# Side-chain changes in a minibinder against the putative dioxygenase RF_0617

The starting design is a 68-residue minibinder that lays two helices and their connecting loop against surface loops of the putative dioxygenase RF_0617 from *Rickettsia felis*. All structures and outcomes here come from computation, not from binding measurements.

Target sequence: MKKFIFCFLCLWTLNIFAASKTYPNKLNRCKITRNIFNDYEPKVFETTNNLLRKTGRLSKFYGERILIKGKILDQNCVPVADAKVYLWQVGSGGKYPYEPLKTRVDKRRFTSKSDSSFTGSGIATTNNKGEYYFISMLPYKSSRYLRSANIRIEHPSLTTLETRLDLSDKNMCDNECGEVNPILIEPQENMPSYCFDLVLQGTTLKRY

Starting design: SEERKIRIFRGIIGRFRRELKIAERMLRDYLESQITGDDVGFTFEELLDYVRNIFRNFYEDLRDLFNQ

Structure prediction before any mutation:
Amino acid sequence: MKKFIFCFLCLWTLNIFAASKTYPNKLNRCKITRNIFNDYEPKVFETTNNLLRKTGRLSKFYGERILIKGKILDQNCVPVADAKVYLWQVGSGGKYPYEPLKTRVDKRRFTSKSDSSFTGSGIATTNNKGEYYFISMLPYKSSRYLRSANIRIEHPSLTTLETRLDLSDKNMCDNECGEVNPILIEPQENMPSYCFDLVLQGTTLKRY
Amino acid sequence: SEERKIRIFRGIIGRFRRELKIAERMLRDYLESQITGDDVGFTFEELLDYVRNIFRNFYEDLRDLFNQ
Repeated sequence: MKKFIFCFLCLWTLNIFAASKTYPNKLNRCKITRNIFNDYEPKVFETTNNLLRKTGRLSKFYGERILIKGKILDQNCVPVADAKVYLWQVGSGGKYPYEPLKTRVDKRRFTSKSDSSFTGSGIATTNNKGEYYFISMLPYKSSRYLRSANIRIEHPSLTTLETRLDLSDKNMCDNECGEVNPILIEPQENMPSYCFDLVLQGTTLKRY
Repeated sequence: SEERKIRIFRGIIGRFRRELKIAERMLRDYLESQITGDDVGFTFEELLDYVRNIFRNFYEDLRDLFNQ
């Protein structure tokens, strides 16, 4: 390859790249999601993103099935691939069905009963578009506790985020499956979806 | 706006119906467990609490929709 021809092509590619559609939204910073810490995480997370299928158990659960999905973004609104996303929540009975990591927790918030396929926890990994999803059940609501799930996102280039997802009706998204690959176990039934785009501090302009 | 309220109302009704079907299955499984000895993983009081929450949540959702 001629060095002079390669330099000329680089100048042309820089001009084309600078004229790309990405620049009109380049300066729109994403608001970093506020941390909300929760002490009720499991000692050991279930490794799948389906909280309704405990390994070695028939699928049997009592609750409304939901989809929790969204994107992980950096502070420049760039989608974050290969982020690990940890989710934990109570079931429809208001209890965490696992052994907690921390010993100084209200043990009444937990149950050792393991008759259901609800795991209470799961892990997802974001795709190339920064997308994640979980199949779960709608958590218990009371006058004291709103419907929520706890989430932690880890990526080597970004500050870890831990927060709480408000599973109220205002955060329901359209029934369209969107860009995420949903599980269509029962294609004739609607599954309520809840959408959360979460923003971590830092930048991932370099690909991994 | 009136169309949005109708859509939300239908969603509230739909959730209420789905939760009632879940409660029916819980009751059926509970009653069967009294014969078979299987453990359903909840007490009868927890089933009643689940049902109580269905009606409370339904009422609160309707109230919130029409007070907006």

On helix 1, binder Arg15 forms salt bridges with target Glu64 and Asp169, and binder Arg18 also pairs with that glutamate. Binder Ile22, Arg25, Met26 and Asp29, with Phe42 from the loop, gather around target Tyr62. On helix 2, binder Asn53, Asn57 and Asp61 meet target Tyr140 and Lys141.

Each mutant is made from, and compared with, the best design so far, called the baseline.

## D29L

D29L leaves predicted binding about the same and is not kept. On helix 1, binder Asp29 pairs with target Lys60 and hydrogen-bonds to target Tyr62, while leucine can do neither. The binder shifts and makes new contacts through its loop, which may compensate.

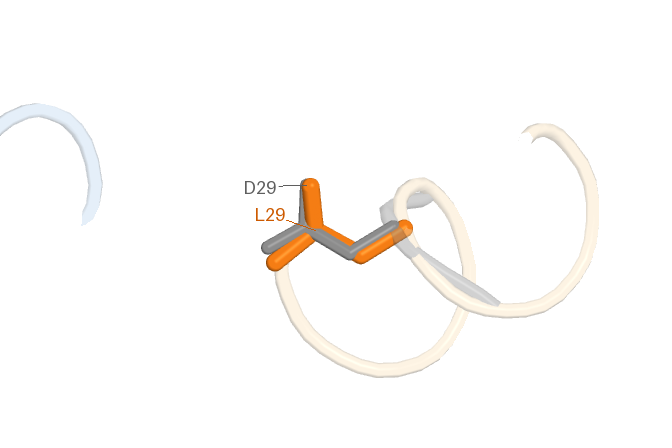
D29L, with the old binder overlaid on the new pose: the old side chain is gray, the new one orange, and target residues, blue in close-ups, are too distant to appear. Each close-up shows one of several predicted models, with close polar atoms joined by dashes; only those that persist from model to model count as bonds in the text.

## R56E and F58T

Together, R56E and F58T make no appreciable difference to predicted binding, so the baseline stands. Neither helix 2 position holds a lasting contact with the target, before or after, which may explain the tolerance.

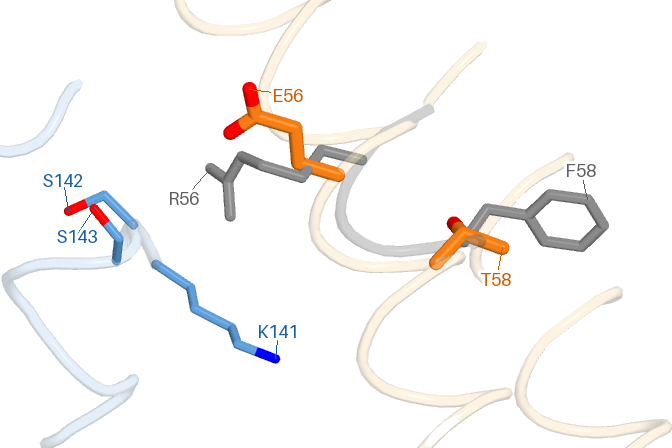
R56E and F58T, with target Lys141, Ser142 and Ser143.

## G11N and Y50F

G11N with Y50F is predicted to strengthen binding, and both are carried forward. On helix 1, binder Asn11 rests against target Met172, which glycine did not reach. On helix 2, position 50 only grazes the target with either ring. The new packing is a plausible cause, but the changes are not separated.

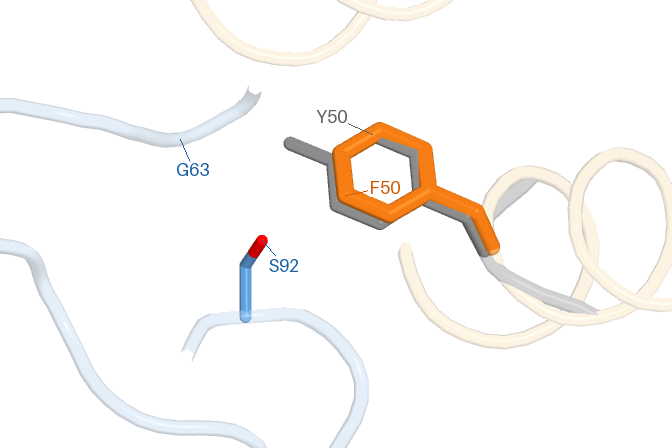
Y50F, with target Gly63 and Ser92.

## I6R and N11R

Combining I6R and N11R is predicted to weaken binding, and the mutant is dropped. Binder position 6 stays out of contact, while Arg11 retains the packing against target Met172. Salt bridges even appear elsewhere, so the contacts do not explain the decline.

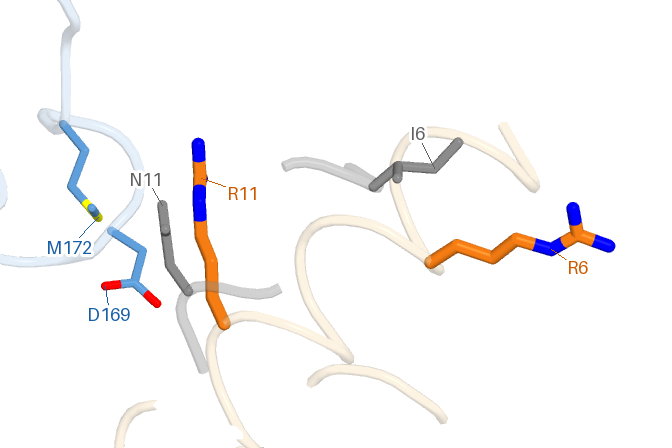
N11R and I6R, with target Asp169 and Met172.

## I8H and R25I

Predicted binding weakens with I8H and R25I, so neither is kept. On helix 1, binder His8 gains a hydrogen bond to target Asp169. Binder Ile25, however, loses arginine's hydrogen bond to the target Phe61 backbone and most of its contact with target Tyr62. Either change could be responsible.

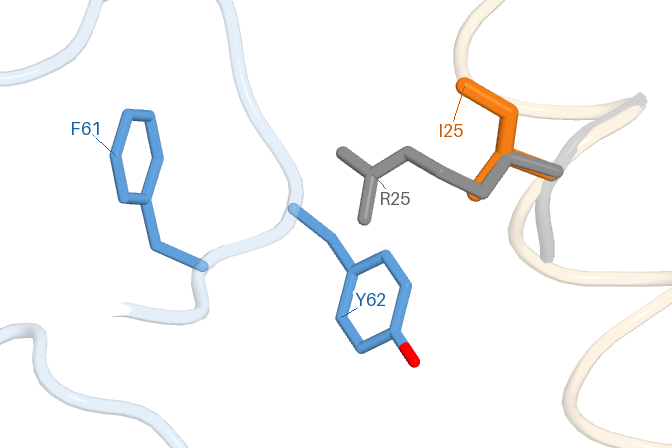
R25I, with target Phe61 and Tyr62.

## F50N

F50N alone is predicted to strengthen binding and joins the baseline. Binder Phe50 only brushes target Ser92, and the smaller, polar asparagine makes no persistent contact. The gain belongs to this change, although the interface offers no clear reason for it.

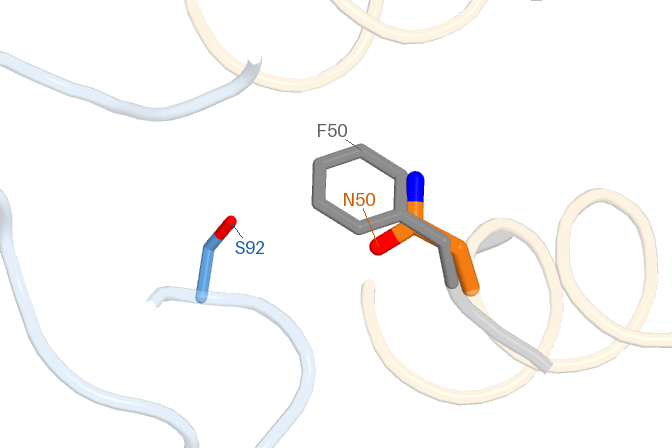
F50N, with target Ser92.

## R4E and N50F

R4E with the reversal N50F is predicted to strengthen binding slightly, giving a new baseline. Binder position 4 stays at the fringe of target Lys170, where a negative charge may suit better than a positive one. The restored binder Phe50 skims target Tyr62. Meanwhile, binder Arg7 and Asn11 gain hydrogen bonds to the target backbone at Lys170 and Asp169, respectively, and binder Ile8 settles against that lysine.

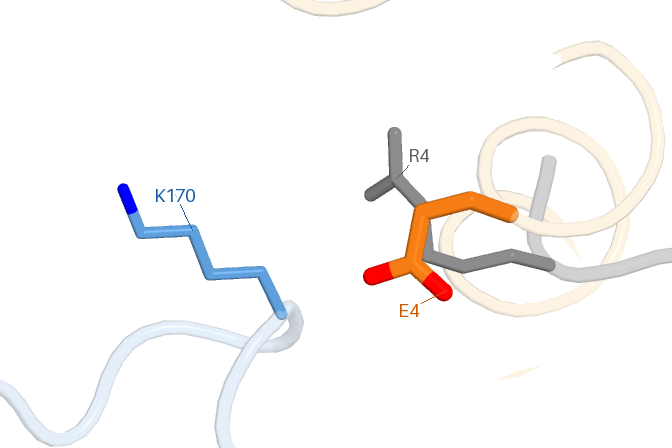
R4E, with target Lys170.

## E2L and R52K

Predicted binding holds steady with E2L and R52K, which are not adopted. Neither binder position, on helices 1 and 2 respectively, engages the target in either form. New hydrogen bonds elsewhere bring no evident benefit.

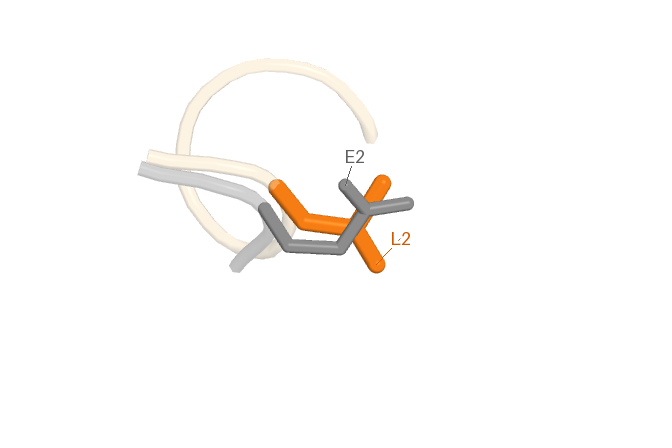
E2L, with no target residue near enough to draw.

## N11R and R25Q

N11R with R25Q is predicted to weaken binding greatly, and both are discarded. Binder Arg11 loses asparagine's hydrogen bond to the target Asp169 backbone, and binder Gln25 loses the bond to target Phe61. Binder Arg7 and Ile8 also release target Lys170, suggesting that the longer side chain at 11 unsettles its neighbors.

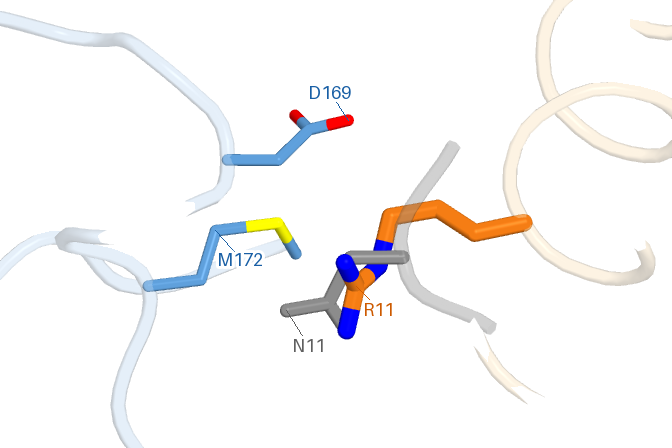
N11R, with target Asp169 and Met172.

## R25E

Despite reversing a charge, R25E leaves predicted binding essentially unchanged and is not retained. Binder Glu25 still lies against target Tyr62 but makes no hydrogen bond to target Phe61. That bond therefore seems dispensable.

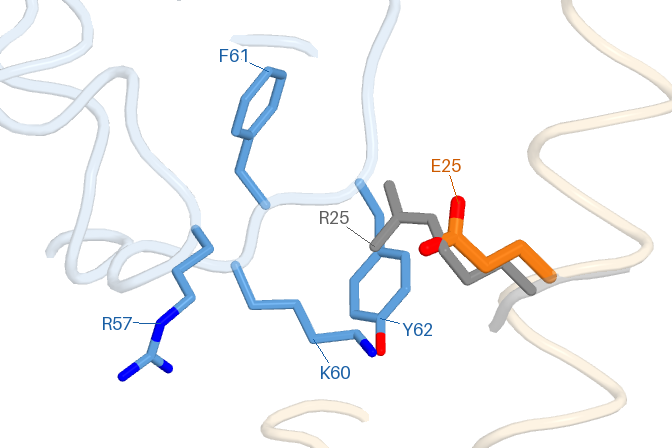
R25E, with target Arg57, Lys60, Phe61 and Tyr62.

## I12N and E60L

I12N and E60L together are predicted to weaken binding sharply and are rejected. In the baseline, binder Ile12 sits against target Asp169, and binder Glu60 on helix 2 pairs with target Lys141. Removing a hydrophobic side chain or a charge partner could each be costly, but the mutant cannot be placed reliably, so its contacts are unknown.

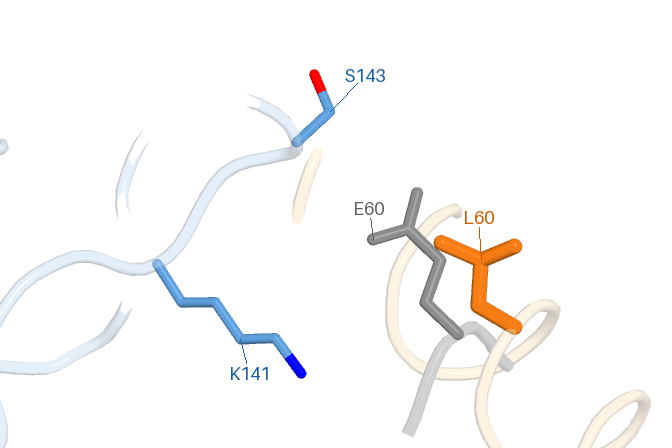
E60L, with target Lys141 and Ser143.

## N11R and E19Q

A slight weakening of binding is predicted for N11R with E19Q, so the baseline stays. Binder Arg11 keeps the backbone hydrogen bond to target Asp169, yet binder Arg7 and Ile8 again let go of target Lys170. On helix 1, binder Gln19 removes a negative charge beside target Glu64, which may soften the loss.

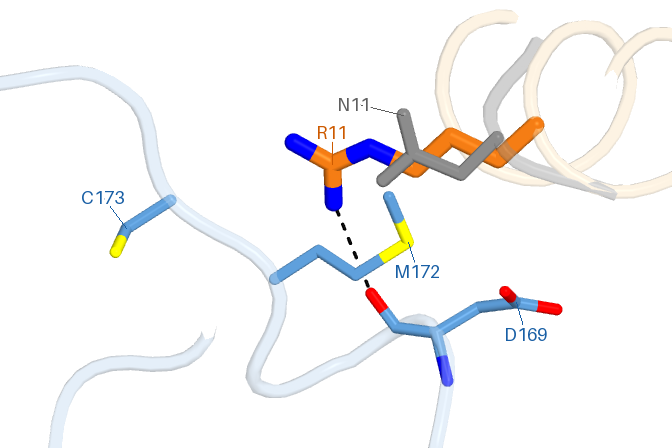
N11R, with target Asp169, Met172 and Cys173.

## N11Y and F50L

N11Y with F50L is predicted to weaken binding severely and is set aside. Binder Tyr11 reaches target Glu64 and Pro192, while binder Leu50 remains marginal. The hydrogen bonds from binder positions 7 and 11 to the target backbone disappear. The bulky ring's wider contacts may be a poor exchange for them.

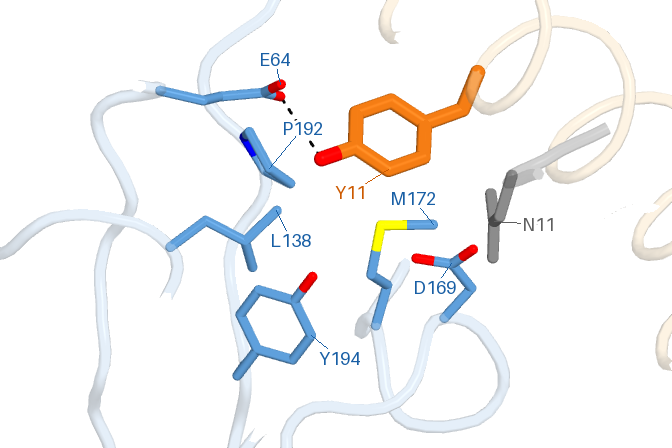
N11Y, with target residues including Glu64, Asp169, Met172 and Pro192.

## R18Q and D61W

Predicted binding is far weaker with R18Q and D61W, and neither goes forward. In the baseline, binder Arg18 forms a salt bridge with target Glu64, as binder Asp61 does with target Lys141 and Arg147. Losing these charges, or adding tryptophan's bulk, may be to blame, but the modelled complex is too uncertain to show new contacts.

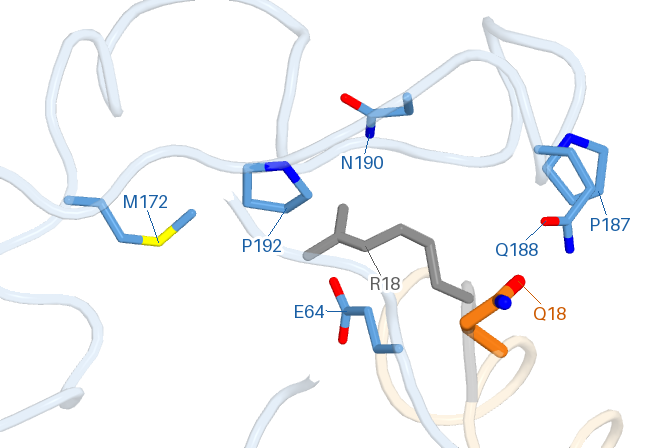
R18Q, with target residues including Glu64, Asn190 and Pro192.

## E19Q and R56E

E19Q with R56E is predicted to strengthen binding, and both enter the baseline. Neutral binder Gln19 lightly touches target Glu64, where glutamate put like charges together. Binder position 56 gives up only faint contacts around target Lys141. Relief of repulsion is a reasonable explanation, though neither change is tested alone.

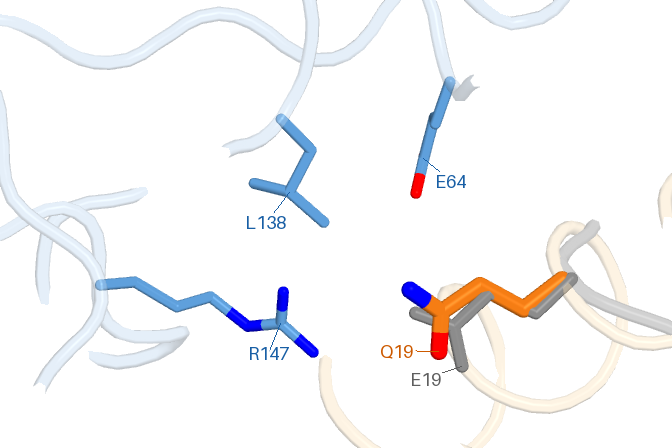
E19Q, with target Glu64, Leu138 and Arg147.

## N11R

On its own, N11R is predicted to weaken binding, so asparagine stays. Binder Arg11 trades the backbone hydrogen bond to target Asp169 for a salt bridge. The binder shifts, and its Arg7 and Ile8 lose their hold around target Lys170. An attractive charge pair apparently cannot make up for the disturbed fit.

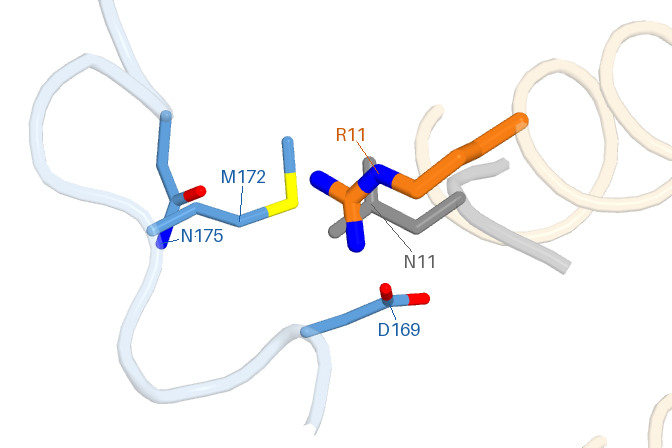
N11R, with target Asp169, Met172 and Asn175.

## R25Q and V40I

R25Q and V40I have little effect on predicted binding and are left out. Binder Gln25 loses contact with target Phe61 and Tyr62, while binder loop position 40 grazes that tyrosine as before. This again suggests that arginine is optional at 25.

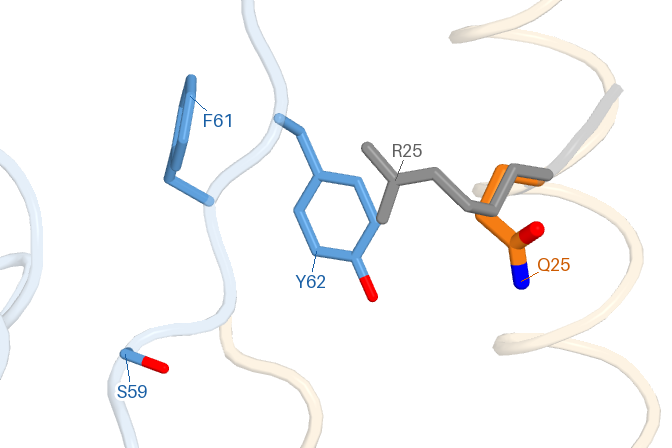
R25Q, with target Ser59, Phe61 and Tyr62.

## L48E and R52K

No real change in binding is predicted for L48E with R52K, and the baseline is retained. Both helix 2 positions lack stable target contacts with either side chain, consistent with the neutral result.

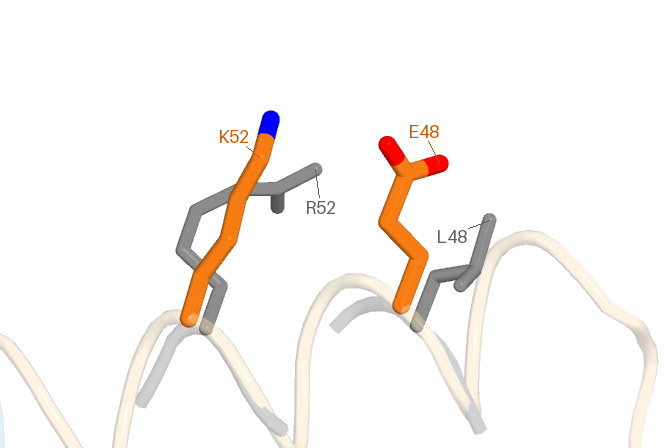
L48E and R52K, with no target residue within drawing range.

## The resulting design

The best design is the mutant made with E19Q and R56E. Overall it carries R4E, G11N, E19Q, Y50F and R56E. It is predicted to bind far more strongly than the start, with moderate confidence in the modelled interface.

Final design: SEEEKIRIFRNIIGRFRRQLKIAERMLRDYLESQITGDDVGFTFEELLDFVRNIFENFYEDLRDLFNQ

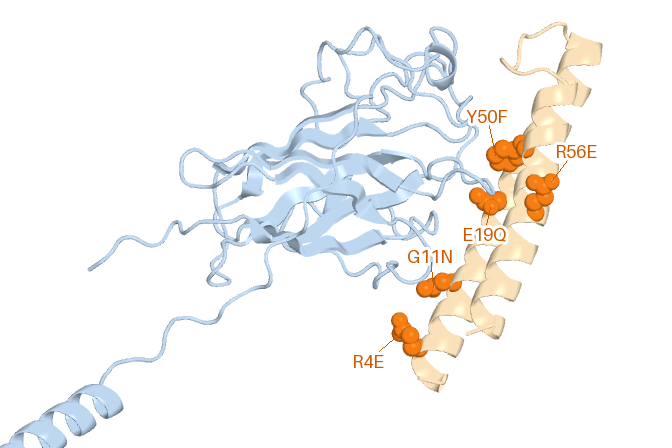
The final complex, with the target pale blue, the binder pale orange and side chains that differ from the start as orange spheres.

## What this target wants from a binder

The predictions favor a compact, polar asparagine at binder position 11, working with Arg7 and Ile8 to hold the target loop from Asp169 to Met172. Every mutant with arginine or tyrosine at 11 fares worse.

The favored design also matches charges: binder Arg15 and Arg18 face target Asp169 and Glu64, and binder Glu60 and Asp61 face target Lys141, whose backbone bonds to binder Asn53 and Asn57. Hydrophobic binder Ile22, Met26 and Phe42 cover target Tyr62, though these are never varied. Nearby binder positions 25 and 29 tolerate some substitution.

The predictions argue for a neutral side chain at binder position 19. They argue against bulk at 11 and, on the evidence of paired changes, against giving up binder Ile12 or the charges at 18, 60 and 61.